A glutamine near the end of a helix is the landmark of this site, with small hydrophobic residues beside it and acidic side chains on either flank. The target is an HTH LysR-type domain-containing protein from Mycobacterium kansasii, and the binder is a nanobody. All structures and binding outcomes here are computed, and none comes from an assay.

Target sequence: MPLSSRMPELASFEIFLAIAQTGSLGGAARELGLTQQAVSKRLAAMEAQVGVTLAARTTRGSQLTPAGVVVAEWAARLLDVASEVDAGLGALRKEGRERIKVVASQTIAEQLMPHWLLSLQDAARRRGDSAPR

Starting nanobody: QVQLVESGGGLVQAGGSLRLSCTASGRTFSELNFAWFRQAPGKERDRVSAILRSGRSTWYHDSVKGRFTISRDNAKNTVYLQMNSLKPEDTAVYYCAAATSVVMAGPEYLDYWGQGTQVTVSS

Predicted starting complex, target first:
Amino acid sequence: MPLSSRMPELASFEIFLAIAQTGSLGGAARELGLTQQAVSKRLAAMEAQVGVTLAARTTRGSQLTPAGVVVAEWAARLLDVASEVDAGLGALRKEGRERIKVVASQTIAEQLMPHWLLSLQDAARRRGDSAPR
Amino acid sequence: QVQLVESGGGLVQAGGSLRLSCTASGRTFSELNFAWFRQAPGKERDRVSAILRSGRSTWYHDSVKGRFTISRDNAKNTVYLQMNSLKPEDTAVYYCAAATSVVMAGPEYLDYWGQGTQVTVSS
């Protein structure tokens, strides 16, 4: 099932988590190497895309709405997985130069094993591999 | 009803290293996000570093990036702050703090606090 068009891209979740962690658009901008204007624009676009307000300006910076707190929790989980994948992709590029494919696959399997088990089961079923296991 | 106990502070020469530890009890450690704050005399309490419950998302104040490393060990219910290349301006009382939320931008967002451990860096 494809994700809906209301689902933001990972970069948007990354910016939003930085806002939550730093408490301000300026702090997120410094953390990410962006301008405050760029951070503000991406937050507004993300809010429009998801259809809810996630942060409000206050005299102390940015305060998350109740929906924003929930989205920050989801962003943290999404970015944890994305970071594992990104690291794994980096290892695959290095192993492509050095012939060690098994090490990268084992690392991904240890951290994403449920998906790999489902994929292995599906491949066996699809090819008519009837070896029971 | 979380208790946080810091240790590892002390006196160190500039350029030296210390490792602070924060041991948590009273609630499931793996559900907590942690931050280290510090407060120098006459200054407000500032966030030094933070680590989310998964251990993969961390944050560092610009003044400590590249010198300090936060980590956590769920088996020992302990959070660490490895402090390398210490400078006199790192002198402060260091506090361990925790929350169930990932929102930890300032002291007002933290639910639990330790009593603090003194770090003094001499020139």

Numbering runs sequentially along each chain, with no antibody scheme. At the start, the nanobody's framework Arg47 hydrogen-bonds to the backbone of that glutamine, Gln21, and Lys65 pairs with the target's Glu31. CDR2 reaches the target's Glu31, Glu73, Asp80 and Glu84, while CDR3 lies against Gln21, Thr22, Ala72 and Glu73. Each round is compared with the baseline, the best design so far.

## Round 1: L52N, A105W

Combining L52N in CDR2 with A105W in CDR3 is predicted to be strongly deleterious. Leu52 only grazes the target's Gln21 and Ala76, Ala105 rests on its Thr22, and the variant has no reliable pose. Tryptophan may be awkward at that spot, or asparagine may disturb CDR2, but the effects cannot be separated.

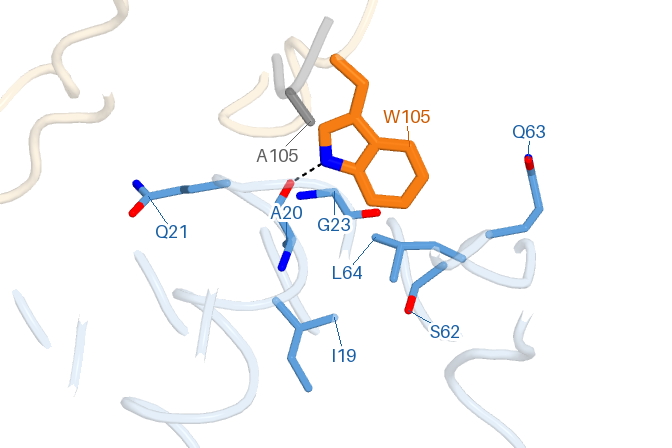
A105W near the target's Ala20, Gln21 and Gly23, with the old side chain gray, the new one orange and target residues blue. Each close-up shows one of several predicted models, with close polar atoms joined by dashes; the description keeps to bonds found in a majority of the models.

## Round 2: W59R, A105P

With W59R in CDR2 and A105P in CDR3, predicted affinity increases. Trp59 simply lies against the target's Glu31, whereas Arg59 forms a salt bridge with it and also packs against Gln21. Pro105 keeps the Thr22 contact, adds Gly23 and may stiffen the loop. Either could explain the gain, which comes although the binder's Arg56 and Lys65 lose their salt bridges to Glu84 and Glu31. Both substitutions enter the baseline.

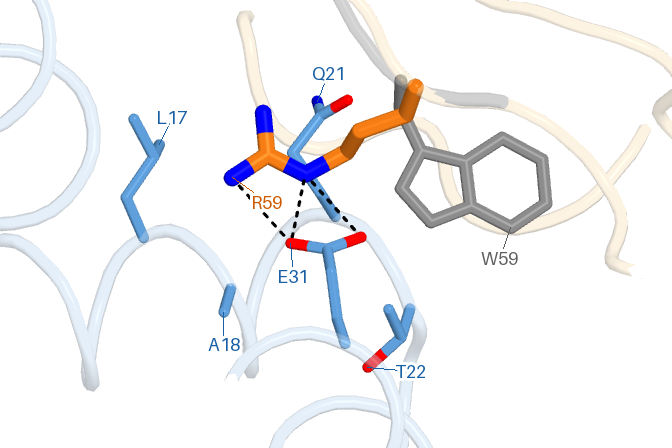
W59R with the target's Gln21, Thr22 and Glu31.

## Round 3: T100K, V103N, M104D

Computed binding drops sharply with T100K, V103N and M104D, all in CDR3. In the baseline, Val103 sits on the target's Leu64 and Val69, while Thr100 brushes Glu73 and Met104 brushes Ala20 and Gln21. The variant cannot be placed with confidence. Putting an amide and a carboxylate by a largely hydrophobic patch is a plausible cause, since both are costly to remove from water.

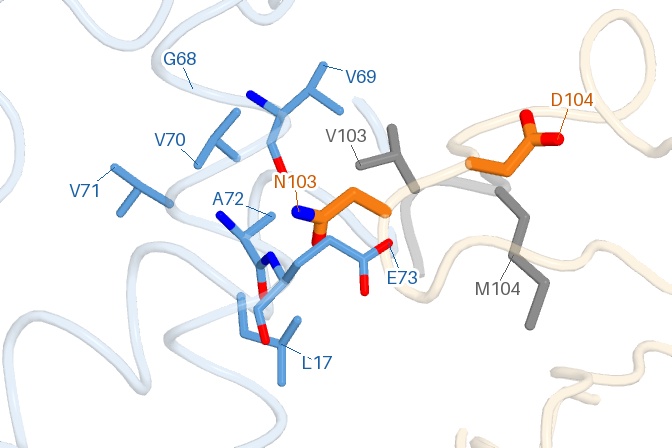
V103N and M104D laid onto the earlier design's pose, near the target's Leu17, Val69 and Ala72.

## Round 4: R53Y, S57N, L110Y

A variant with R53Y and S57N in CDR2 and L110Y in CDR3 is predicted to bind far more weakly. Arg53's salt bridge to the target's Glu73 gives way to tyrosine packing on Arg77. Asn57 hydrogen-bonds to Gln21, where serine only skimmed Leu17, and position 110 makes no lasting contact. The pose shifts: the binder's Val102 loses its backbone bond to Gln21, and Val103 leaves Leu64 and Val69. Contacts gained by Lys65 and Met104 do not compensate, and the missing Glu73 pairing may be what lets the nanobody slip.

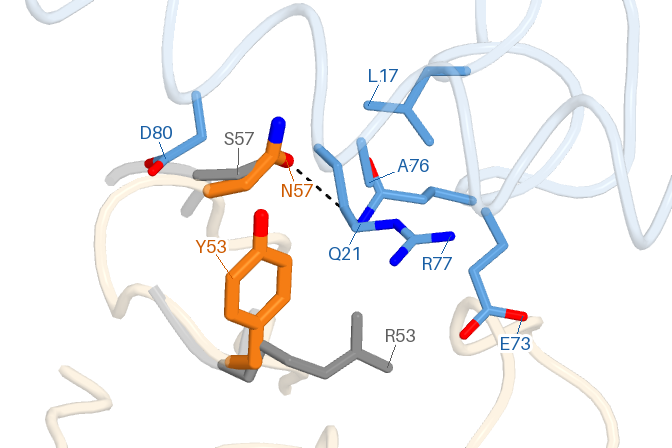
R53Y and S57N with the target's Gln21, Glu73 and Arg77.

## Round 5: V102Y, V103Y

Predicted affinity decreases when CDR3 takes V102Y and V103Y. Tyr103 keeps valine's contacts with the target's Leu64 and Val69, adds Ala20 and hydrogen-bonds to the Leu64 backbone. Tyr102, however, gives up valine's packing on Ala72 and its backbone hydrogen bond to Glu73. A large ring there may keep the loop from settling against the helix.

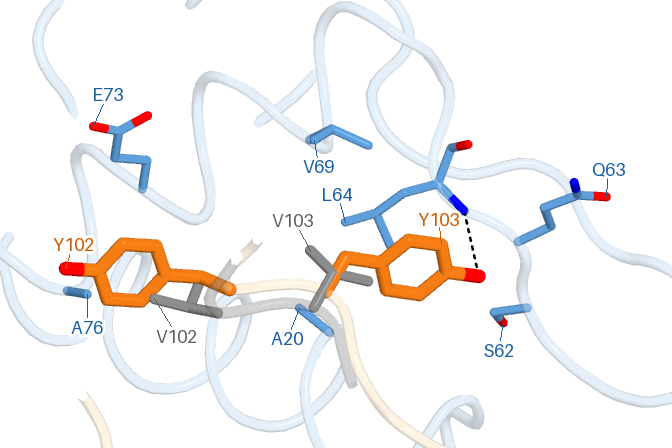
V102Y and V103Y with the target's Ala20, Leu64, Val69 and Glu73.

## Round 6: V103Y, Y109D, L110Y

The CDR3 set V103Y, Y109D and L110Y is predicted to be beneficial. Tyr103 again covers the target's Ala20, Leu64 and Val69 and bonds to the Leu64 backbone, and the retained Val102 now reaches Leu17. Positions 109 and 110 make no steady contact before or after, so Tyr103 is the likeliest contributor, though indirect effects remain possible. This also points to V102Y as the liability in round 5. All three substitutions are carried forward.

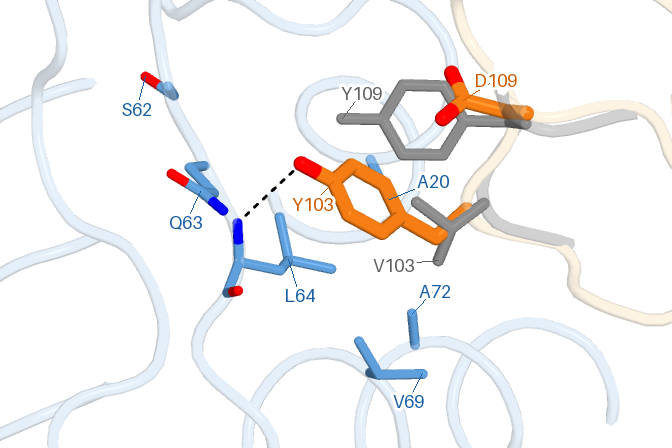
V103Y and Y109D, shown with the target's Ala20, Leu64 and Val69.

## Round 7: F29V, S101P, Y103N

F29V in CDR1, together with S101P and Y103N in CDR3, sends computed binding steeply down. No credible pose emerges. Asparagine probably cannot replace Tyr103's ring on the hydrophobic patch, and proline may distort the loop where Ser101 skims the target's Val69 and Glu73. Phe29 has no stable target contact but could support the fold.

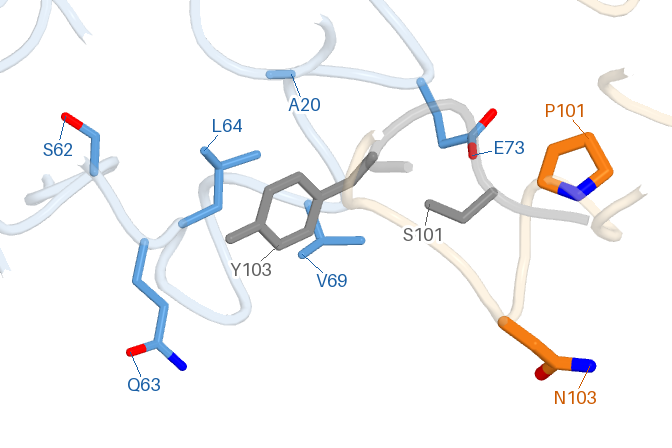
Y103N and S101P laid onto the earlier design's pose, near the target's Leu64, Val69 and Glu73.

## Round 8: S54A, R59K

The CDR2 pair S54A and R59K is predicted to weaken binding greatly. Ala54 still touches the target's Asp80 but lacks the hydroxyl that hydrogen-bonds to it. Lys59 packs on Gln21 and Glu31 without arginine's salt bridge, despite having the same charge. The binder's Leu52 gains contact with Gln21, while Val102 loses its backbone bond to it. These conservative-looking changes thus remove polar links across the site, which probably accounts for the drop.

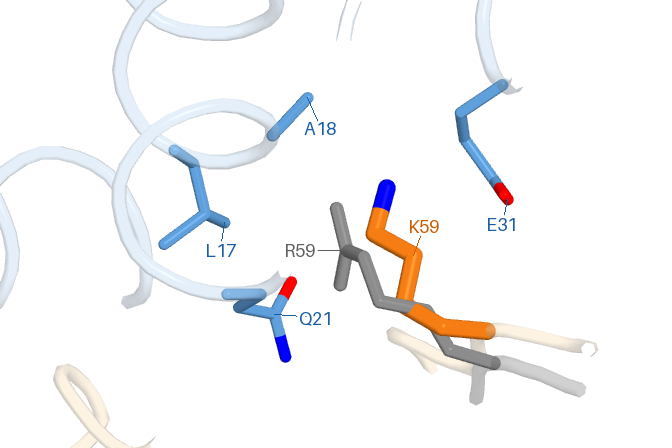
R59K with the target's Gln21 and Glu31.

## Round 9: V102T, P105G

Changing CDR3 by V102T and P105G is predicted to be highly deleterious. Baseline Val102 packs against the target's Leu17, Ala72 and Glu73, and Pro105 against Thr22 and Gly23, but the variant's placement is uncertain. Threonine keeps valine's shape while bringing a hydroxyl to a partly nonpolar surface, and glycine frees the backbone. Either might unsettle the loop.

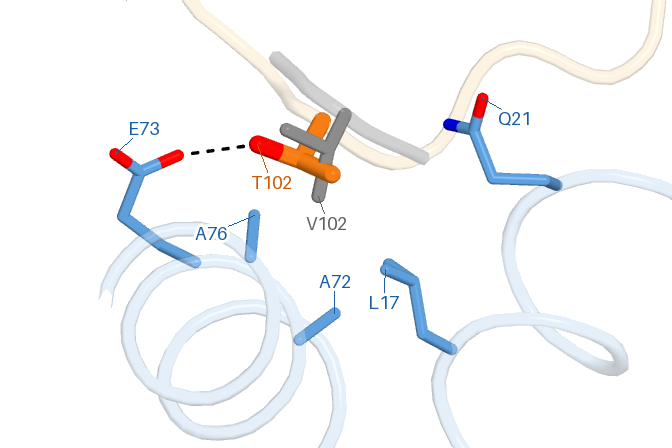
V102T with the target's Leu17, Gln21, Ala72 and Glu73.

## Round 10: S54R, Y103F

Predicted affinity falls a long way with S54R in CDR2 and Y103F in CDR3. Arg54 touches the target's Asp80 but loses serine's hydrogen bond and brings its positive charge close to Arg77. Phe103 stays on Ala20 and Leu64 and picks up Gln63, yet loses Val69 and the bond to the Leu64 backbone. Both charge repulsion and the missing hydroxyls may contribute.

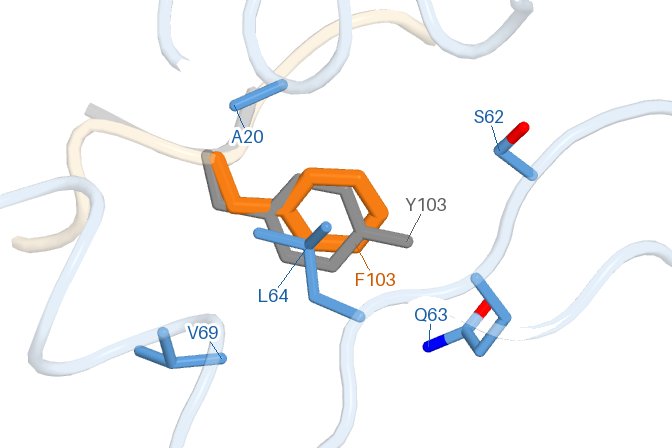
Y103F with the target's Ala20, Gln63, Leu64 and Val69.

## Round 11: L52Y, S54T, S101A

With L52Y and S54T in CDR2 and S101A in CDR3, the nanobody is predicted to bind much more weakly. Of the old residues, only Ser54 is firmly engaged, at the target's Asp80. The variant yields no dependable pose, so contacts cannot explain the result. Threonine retains a hydroxyl, but its methyl group or the bulkier Tyr52 could crowd the interface.

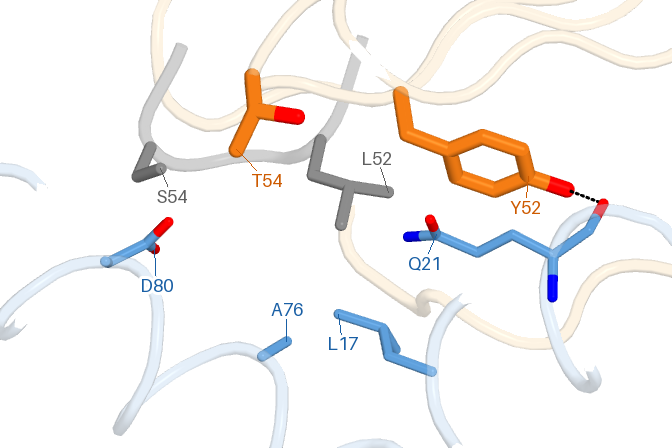
L52Y and S54T with the target's Leu17, Gln21, Ala76 and Asp80.

## Round 12: R59W, M104A, G106R

R59W in CDR2, with M104A and G106R in CDR3, is predicted to be about neutral. Trp59 hydrogen-bonds to the target's Glu31 in place of arginine's salt bridge, and the binder's Lys65 pairs with Glu31 again. Ala104 loses methionine's packing on Gln21, and Arg106 comes near the target's Arg60, where glycine made no steady contact. The binder's Val102 trades Leu17 for Ala76 and loses its bond to Gln21, while Pro105 leaves Thr22. The contacts do not readily explain why these losses are tolerated, though Glu31 stays well partnered. The baseline is unchanged.

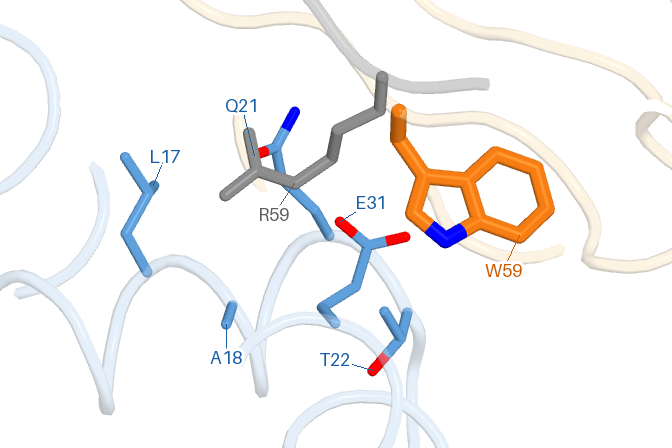
R59W with the target's Gln21, Thr22 and Glu31.

## Round 13: R59N, E108S

Computed binding goes down with R59N in CDR2 and E108S in CDR3. Asn59 hardly reaches the target's Gln21 and Glu31, and position 108 has no steady contact either way. The binder's Lys65 pairs with Glu31 and Leu52 meets Leu17, but Val102's bond to Gln21 and Pro105's contact with Thr22 disappear. Asparagine seems too short to engage Glu31 as arginine or tryptophan can.

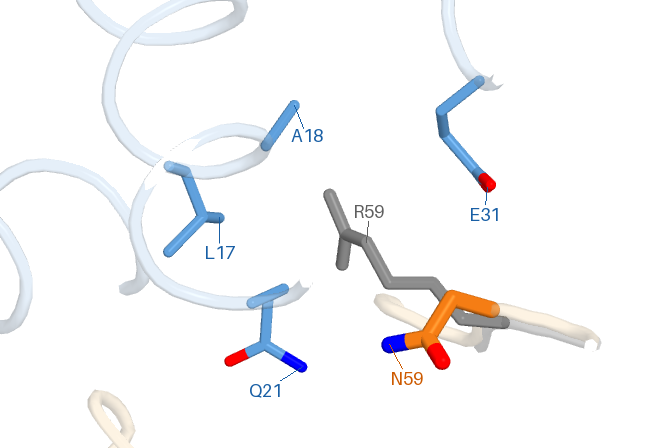
R59N with the target's Gln21 and Glu31.

## Round 14: L52I, Y103W

Pairing L52I in CDR2 with Y103W in CDR3 causes a large decrease in predicted affinity. The model finds no convincing pose. Tryptophan may not fit tyrosine's place on the target's Ala20, Leu64 and Val69, and it lacks the hydroxyl. Still, every variant that alters the lightly contacting Leu52 lacks a reliable pose, so isoleucine is also suspect.

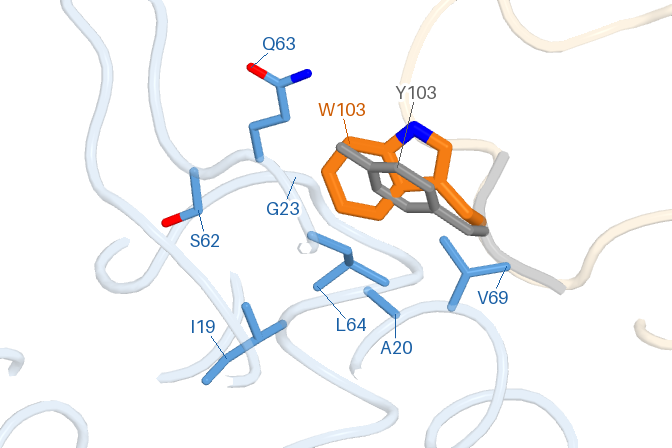
Y103W with the target's Ala20, Leu64 and Val69.

## Round 15: R56W, P105Y

R56W in CDR2 and P105Y in CDR3 are together predicted to be deleterious. Trp56 spreads over the target's Asp80, Ser83, Glu84 and Ala87 but cannot form the Glu84 salt bridge that Arg56 makes in this baseline. Tyr105 adds Gln21 to proline's Thr22 and Gly23 contacts, and the binder's Leu52 and Val102 gain Leu17 and Ala76, respectively. The extra packing apparently does not repay the lost charge pair, proline's rigidity, or both.

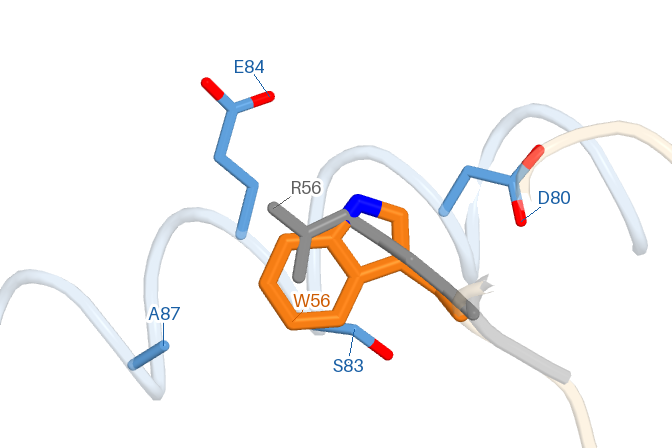
R56W with the target's Asp80, Ser83, Glu84 and Ala87.

## What the predictions favor

The best design comes from round 6 and carries W59R, V103Y, A105P, Y109D and L110Y. It is predicted to bind far more tightly than the start, with a confidently modelled interface.

Final nanobody: QVQLVESGGGLVQAGGSLRLSCTASGRTFSELNFAWFRQAPGKERDRVSAILRSGRSTRYHDSVKGRFTISRDNAKNTVYLQMNSLKPEDTAVYYCAAATSVYMPGPEDYDYWGQGTQVTVSS

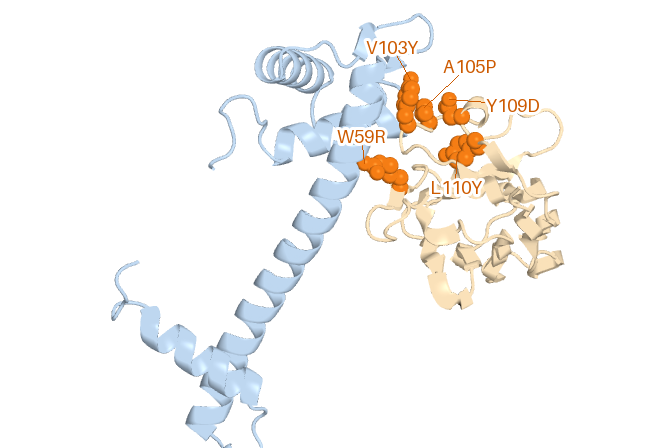
The final complex, target pale blue and binder pale orange, with side chains that differ from the start as orange spheres.

No substitution is tested alone, so individual preferences are inferences. In CDR3, the predictions favor a compact hydrophobic Val102, packed on the target's Leu17 and Ala72 with its backbone bonded to Gln21 and Glu73. Next to it they favor Tyr103, which both covers Ala20, Leu64 and Val69 and bonds to the Leu64 backbone. The binder's Met104, Pro105 and Arg47 hold the helix end from Gln21 to Gly23.

For the acidic flanks, the predictions favor CDR2 arginines at 53, 56 and 59, facing Glu73, Glu84 and Glu31, although tryptophan at 59 is tolerated in one combination. The target's Asp80 is best served by a small hydrogen-bond donor, Ser54.

They disfavor bulk or polarity at binder position 102, replacing Tyr103 or Leu52, positive charge beside the target's Arg77, and trading salt bridges or hydrogen bonds for packing alone.